The target is a quorum-sensing-regulated virulence factor from Pseudomonas weihenstephanensis, possibly a single domain of it, and the starting binder is a nanobody.

Target: MLRTIIPTVALMLALPLGAQAASLAEFNLEKNLKKTAEKSSQGTPRLMSSGLTDNGFSAEGRVLTNHLVAPQALALDILKNKEAAASVLGRGVCSNKEFRTLLANGAIVRLDIKDDQNNITILSQEIVADNCRPKK

Starting design: EVQLVESGGGLVQAGGSLRLSCAASGSIENVFGMGWYRQAPGKQRVVVASILFLGGKRYSNSVKGRFTISRDNAKNTVYLQMNSLKPEDTAVYYCWLDRNLYEEYWGQGTQVTVSS

The two are predicted to dock like this:
Amino acid sequence: MLRTIIPTVALMLALPLGAQAASLAEFNLEKNLKKTAEKSSQGTPRLMSSGLTDNGFSAEGRVLTNHLVAPQALALDILKNKEAAASVLGRGVCSNKEFRTLLANGAIVRLDIKDDQNNITILSQEIVADNCRPKK
Amino acid sequence: EVQLVESGGGLVQAGGSLRLSCAASGSIENVFGMGWYRQAPGKQRVVVASILFLGGKRYSNSVKGRFTISRDNAKNTVYLQMNSLKPEDTAVYYCWLDRNLYEEYWGQGTQVTVSS
Repeated sequence: MLRTIIPTVALMLALPLGAQAASLAEFNLEKNLKKTAEKSSQGTPRLMSSGLTDNGFSAEGRVLTNHLVAPQALALDILKNKEAAASVLGRGVCSNKEFRTLLANGAIVRLDIKDDQNNITILSQEIVADNCRPKK
Repeated sequence: EVQLVESGGGLVQAGGSLRLSCAASGSIENVFGMGWYRQAPGKQRVVVASILFLGGKRYSNSVKGRFTISRDNAKNTVYLQMNSLKPEDTAVYYCWLDRNLYEEYWGQGTQVTVSS
């Protein structure tokens, strides 16, 4: 089965103008996310005032991931209250001007929190632009 | 953005008590974290106590059992009750607040001096 939705150089030449503009916008976003991840990872690992450790950012496609480590006590609180933790973190991403700009351009912002004892992911939350719209 | 103003510092004898206050210029509900750091003369700024976004309270080992952190959301104020004060508690105490994980604010500090 040939997948007709996978873009190639030849397929891009056959695309409508709107599709070429969207593909260029995706390329620029992915390039910007890689630069953002490199810049934001300088000085990491960094212990934050909250006690989380910031292990830096990575970018894959349109996904920008912040890798975080929680000490045991905070990890247990998060596991006990995952929905509340996800809500607070989502509002945090949505209130950040740089993240809002990236989201508006089609980025996905992921927060990936691991515990410090077992290196196990305790919360992985993705935020997209629609998640930041005011509720009516 | 957020301004933080500490108060309640001063001179106190060993064994005494003080209550520090930190008034925020905006809501302290739904912040990622808030609390207190201190810096003794010639030392680095170190954590004293914090309240994290899920309500968990953390204390450094040197103040556990003597200090209590609390907050009053209606007054946008964070408190540090300091009991059984010791000369080694002498420092400038700084209020901090992290609004959204990526947005930290600090007060100007209030001096606490514990005489022996």

Numbering is sequential along each chain, with no antibody scheme. All structures here are computed, and each binding change reflects a model's score for the predicted interface, with nothing measured.

The binder's CDR2 lies across the target's helices, with L52, F53 and L54 against the stretch from L74 to V88 and R58 in a salt bridge with the target's D77. In CDR1, N30 hydrogen-bonds to the target's R91 and F32 meets a largely nonpolar patch. The binder's Y37, W96 and E104 gather around the target's S49–S50 loop, while Y102 in CDR3 reaches the target's F57, N66 and F99.

Each variant is compared with its parent sequence, the highest-scoring design up to that point.

## L54I+L101P

What happens when two binder leucines are replaced, L54 against the target's D77, I78, A84 and A85, and L101 against its M48?

The variant is predicted to destabilize the complex and is dropped. I54 trades the target's A84 for N81, P101 moves to the target's L89, and the binder's E104 loses its hydrogen bond to the target's S49 backbone. Proline may constrain CDR3 awkwardly, though either mutation could be responsible.

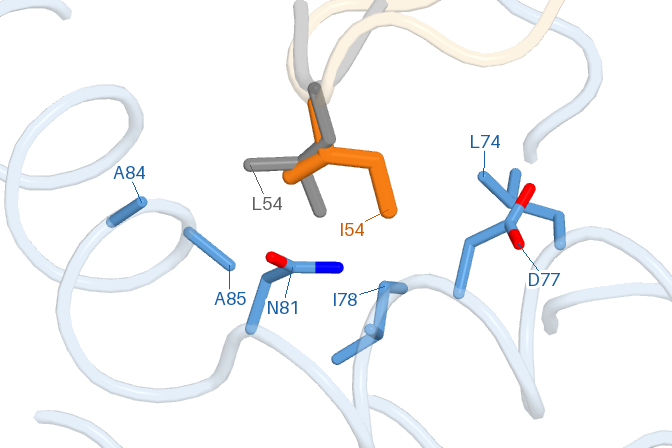
L54I near the target's D77, I78, N81 and A85, with the old side chain gray, the new one orange and target residues blue. These views use one predicted model apiece and draw its polar contacts as dashes; only those that persist from model to model count as bonds in the text.

## R58E+E104D

How does the binder respond to reversing the charge of R58, which bonds to the target's A73 and D77, and shortening E104, which hydrogen-bonds to its S49?

The pair is inferior by the score. E58 still touches A73 but loses the hydrogen bond and salt bridge, and D104 no longer bonds to the S49 backbone. An acid near the target's D77 and a shorter reach toward S49 are both plausible costs.

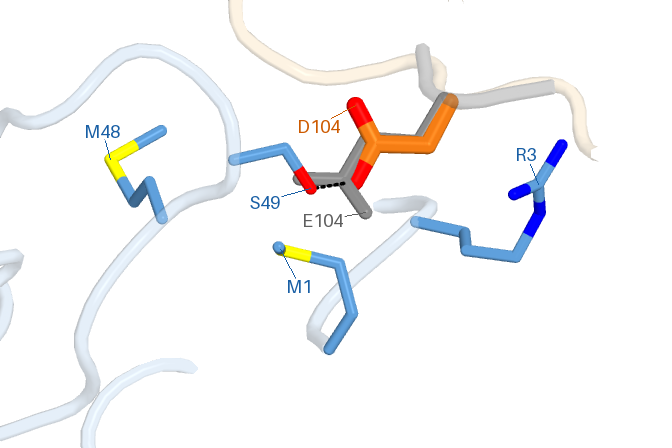
E104D with the target's M48 and S49.

## F53Y

What does a hydroxyl do to the binder's F53, which rests on the target's A85 and V88?

It is predicted to be damaging. Y53 shifts from V88 to A84, and the neighboring binder residue L54 loses the target's D77 and A84. This nonpolar helix face probably has little to offer a polar tip.

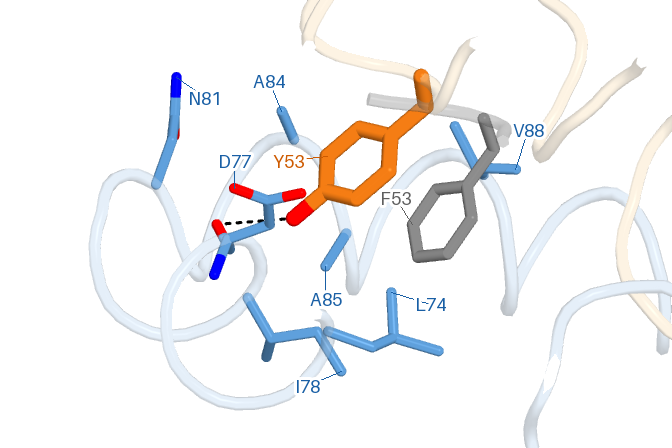
F53Y beside the target's A84, A85 and V88.

## G33A+L54M

What if the binder's G33, which has no stable contact, gains a methyl group while L54, lying on the target's D77, I78, A84 and A85, becomes methionine?

This variant is predicted to stabilize the complex and becomes the parent sequence. A33 touches the target's S50, M54 extends along its D77, K80 and N81, and the backbones of binder residues 53 and 54 now hydrogen-bond to D77. Flexible methionine may let CDR2 settle around that acid, although the two mutations cannot be credited separately.

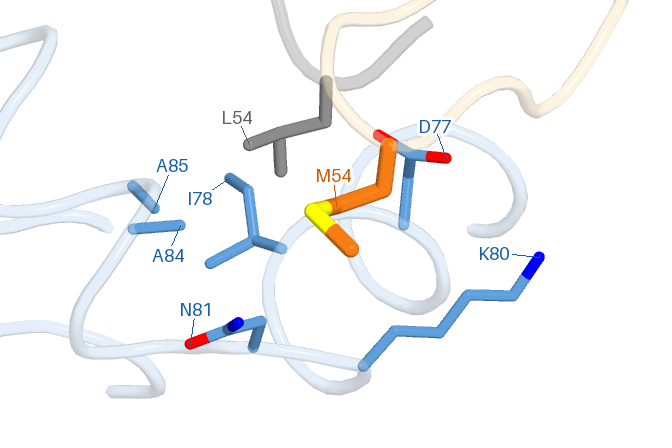
L54M with the target's D77, K80 and N81.

## F53Y+G55S

How does tyrosine fare now that the binder's F53 contacts the target's A84 and A85 and bonds to D77 through its backbone, if G55, which only grazes D77, also becomes serine?

The score puts this variant below its parent. S55 hydrogen-bonds to D77, but binder residues 53 and 54 lose their backbone bonds to it, and Y53 touches only the target's V88. The new bond apparently fails to repay that disruption.

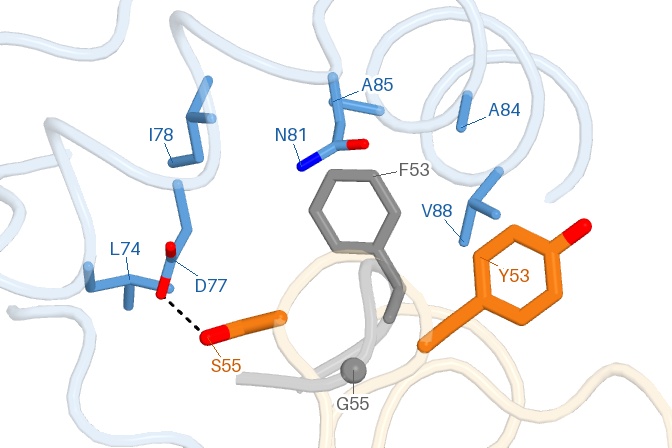
F53Y+G55S near the target's D77, A85 and V88.

## F32Y+Y102W

What comes of enlarging two binder aromatics, F32 on the target's S50, L52, L74 and L89, and Y102 on its N66, F99 and L111?

The result is predicted to be severely damaging. W102 keeps its partners and adds the target's V93, but Y32 retains only L89, and the backbone bonds from binder residues 53 and 54 to the target's D77 disappear. A hydroxyl among leucines is the likelier culprit, though it is not tested alone.

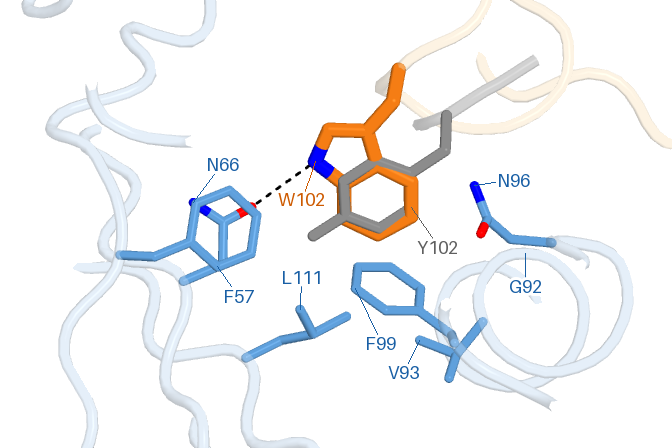
Y102W with the target's N66, V93, F99 and L111.

## N30G+F53I

What follows when the binder's N30, now only brushing the target's V88 and R91, loses its side chain, and F53, on the target's A84 and A85, becomes isoleucine?

The combination is predicted to be advantageous and becomes the parent sequence, keeping G33A+L54M. I53 holds the backbone bond to the target's D77 and fits against its I78, A85 and V88, while G30 stays peripheral. A compact, branched side chain may suit this groove, but glycine could also help by relaxing CDR1.

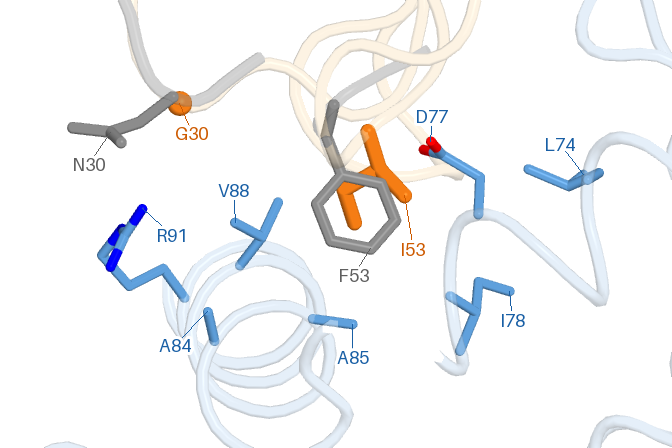
N30G+F53I with the target's I78, A85, V88 and R91.

## G30S+W96Y

What is the effect of serine at the binder's G30, on the fringe of the target's V88 and R91, with tyrosine replacing W96, which covers the target's S49 and S50?

The variant is inferior by the score. S30 remains marginal, and Y96 hydrogen-bonds to the S49 backbone but gives up S50. The cost may lie in reduced coverage of that loop or in losing glycine's flexibility.

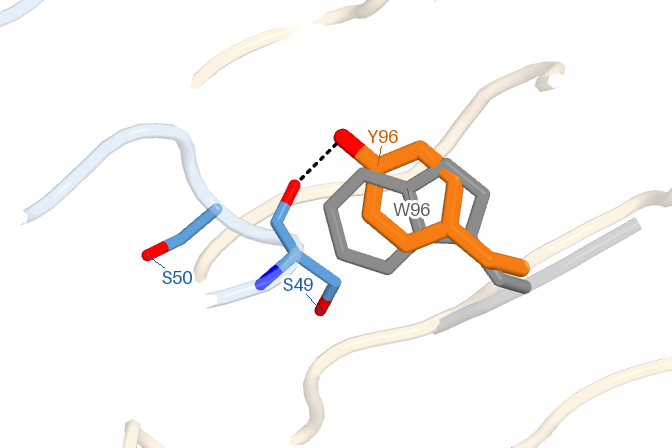
W96Y beside the target's S49 and S50.

## I53K+G56S

What if the binder's I53, set among the target's I78, A85 and V88, becomes lysine, and G56, whose backbone bonds to the target's D77, becomes serine?

A large destabilization is predicted. K53 touches only V88, and both positions lose their backbone bonds to D77. Lysine gains no salt bridge to offset placing a charge on a nonpolar surface, and serine may distort the turn.

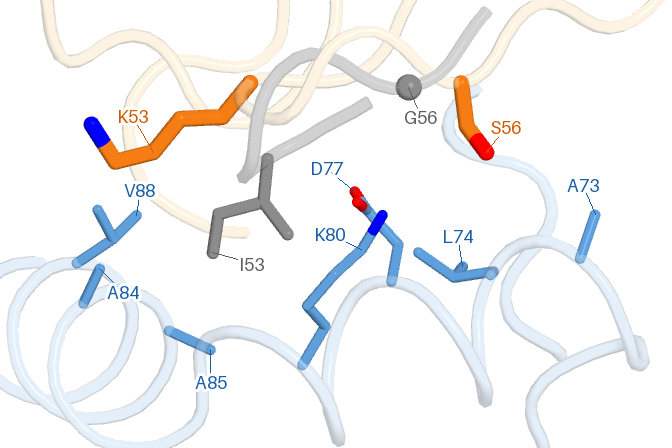
I53K+G56S with the target's D77, A85 and V88.

## F32I+I53L

How does the binder take two swaps between hydrophobic residues, at F32, on the target's S50, L52, L74 and L89, and I53, on its I78, A85 and V88?

The pair is far inferior by the score. I32 reaches only L89, and L53 loses I78 while keeping its backbone bond to the target's D77. Shape seems to matter as well as hydrophobicity, since isoleucine, like tyrosine earlier, fails to reproduce the contacts of F32.

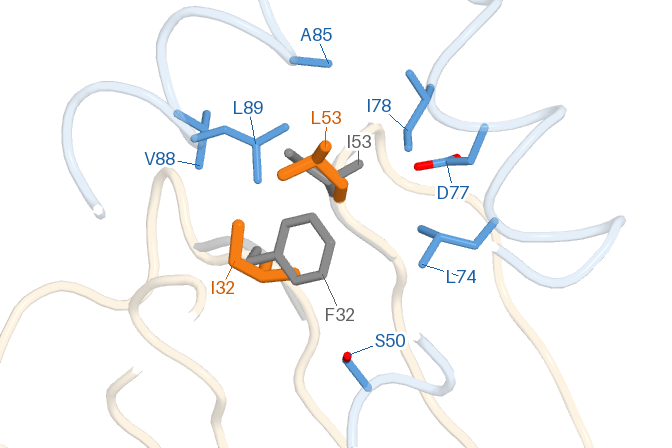
F32I+I53L with the target's L74, I78, V88 and L89.

## D98L+Y102M

What happens when CDR3 gives up two polar groups, at D98, which skims the target's S50, and Y102, which bonds to its N66 and lies against F99 and L111?

This is predicted to be highly damaging. The model cannot place the binder with confidence, so no new contacts can be read. Methionine lacks tyrosine's ring and hydroxyl, and D98 may help shape the loop, but both explanations are conjecture.

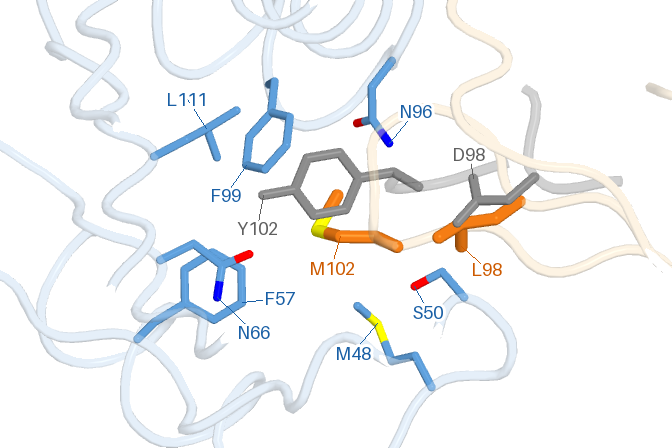
D98L+Y102M near the target's S50, N66, F99 and L111.

## W96T

What does a much smaller residue do in place of the binder's W96, which spans the target's S49 and S50?

The mutation is predicted to destabilize the complex. T96 hardly reaches S49, and although the binder's D98 gains a hydrogen bond there, its Y37 no longer rests against that serine. A broad ring probably covers this loop in a way threonine cannot.

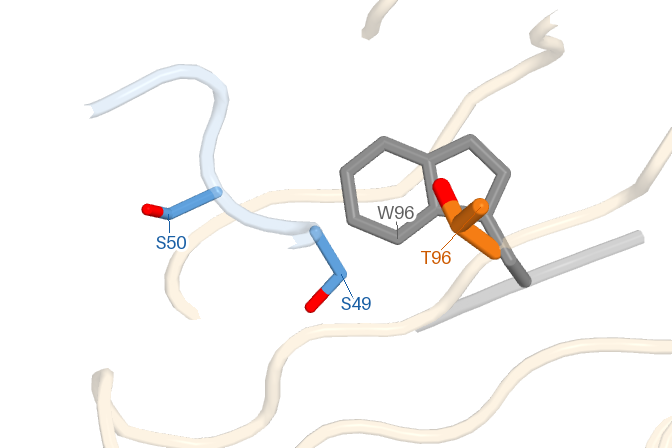
W96T beside the target's S49 and S50.

## M34V

Does it matter if the binder's M34, which makes no lasting contact with the target, becomes valine?

The mutation is predicted to be tolerated, with essentially no change, and the parent sequence stays. V34 also lies off the interface, and the loss of contact between the binder's A33 and the target's S50 has no evident cost.

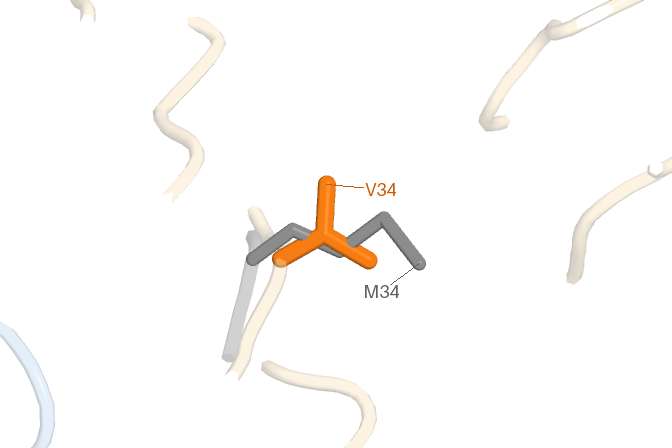
M34V, with no target residue close enough to be drawn.

## L52F

How does an aromatic ring fare at the binder's L52, which lies against the target's A73, L74 and D77?

It is superior by the score, and L52F joins the parent sequence. F52 keeps the same partners, while the binder's G55 gains a backbone bond to D77, F32 reaches the target's I78 and R58 meets its P71. A few other contacts fade, but the ring probably fills the space beside the helix more fully and helps seat CDR2.

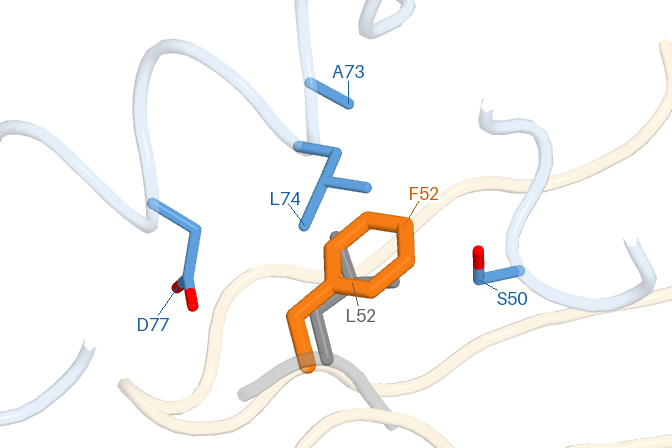
L52F with the target's A73, L74 and D77.

## F52H+E104M

What if histidine replaces the binder's F52, on the target's A73, L74 and D77, while methionine replaces E104, which hydrogen-bonds to the target's S49?

The variant is predicted to be damaging. H52 loses A73, M104 scarcely meets S49, and the binder's Y37 lets go of that serine too. Each mutation may be mismatched, one adding polarity beside nonpolar residues and the other removing it from a hydrogen-bonding site.

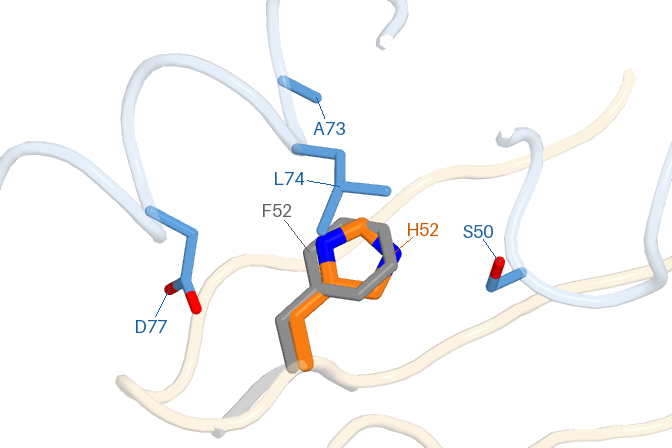
F52H with the target's A73, L74 and D77.

## M54H+W96Y

What comes of histidine at the binder's M54, which runs along the target's D77, K80, N81 and A84, together with tyrosine at W96, over the target's S49 and S50?

The pair is about level with its parent by the score and is not carried forward. H54 loses A84 but adds a hydrogen bond to the D77 backbone. Y96 bonds to the S49 backbone and this time keeps S50. Both may be workable substitutes, or their effects may cancel.

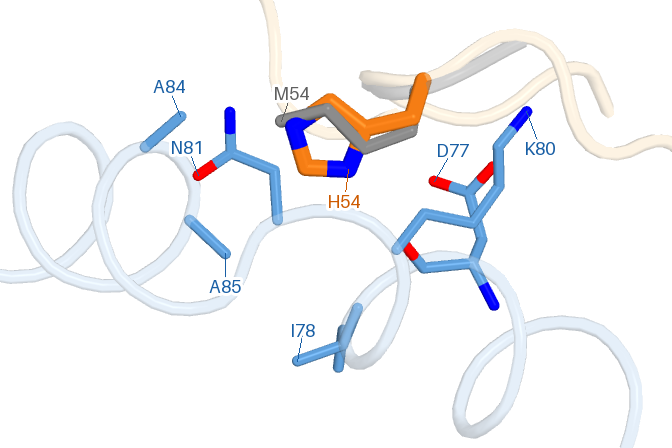
M54H with the target's D77, K80 and N81.

## What this target wants

The best design overall carries N30G+G33A+L52F+F53I+L54M. It is far superior to the start by the score, and its interface is predicted with confidence.

Final design: EVQLVESGGGLVQAGGSLRLSCAASGSIEGVFAMGWYRQAPGKQRVVVASIFIMGGKRYSNSVKGRFTISRDNAKNTVYLQMNSLKPEDTAVYYCWLDRNLYEEYWGQGTQVTVSS

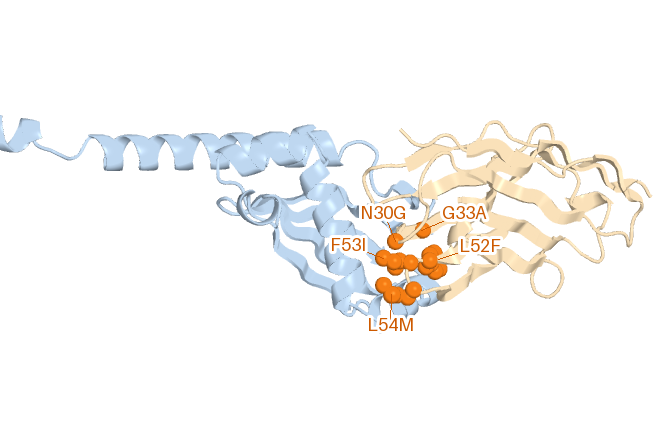
The final complex, with the target pale blue, the binder pale orange and side chains that differ from the start as orange spheres.

The predictions favor a CDR2 whose backbone, from residue 53 through 56, hydrogen-bonds to the target's D77, with glycines kept at 55 and 56. Around it, they favor phenylalanine at binder position 52, isoleucine at 53 on the nonpolar helix face, and methionine or possibly histidine at 54 along the more polar K80 and N81 of the target. The binder's F32 suits the patch formed by the target's L52, L74, I78 and L89.

At the target's S49–S50 loop, the favored arrangement is a large aromatic at binder position 96, with Y37 and E104 supplying hydrogen bonds. The binder's L101 and Y102 cover the nonpolar surface around the target's L111, and Y102 also bonds to its N66.

The clearest things to avoid are tyrosine at binder position 53 and a small residue at 96, each predicted to be damaging alone. Paired mutations also argue, less directly, against replacing F32 or Y102, placing lysine at 53, an acid at 58 or proline at 101, and shortening E104 or making it nonpolar.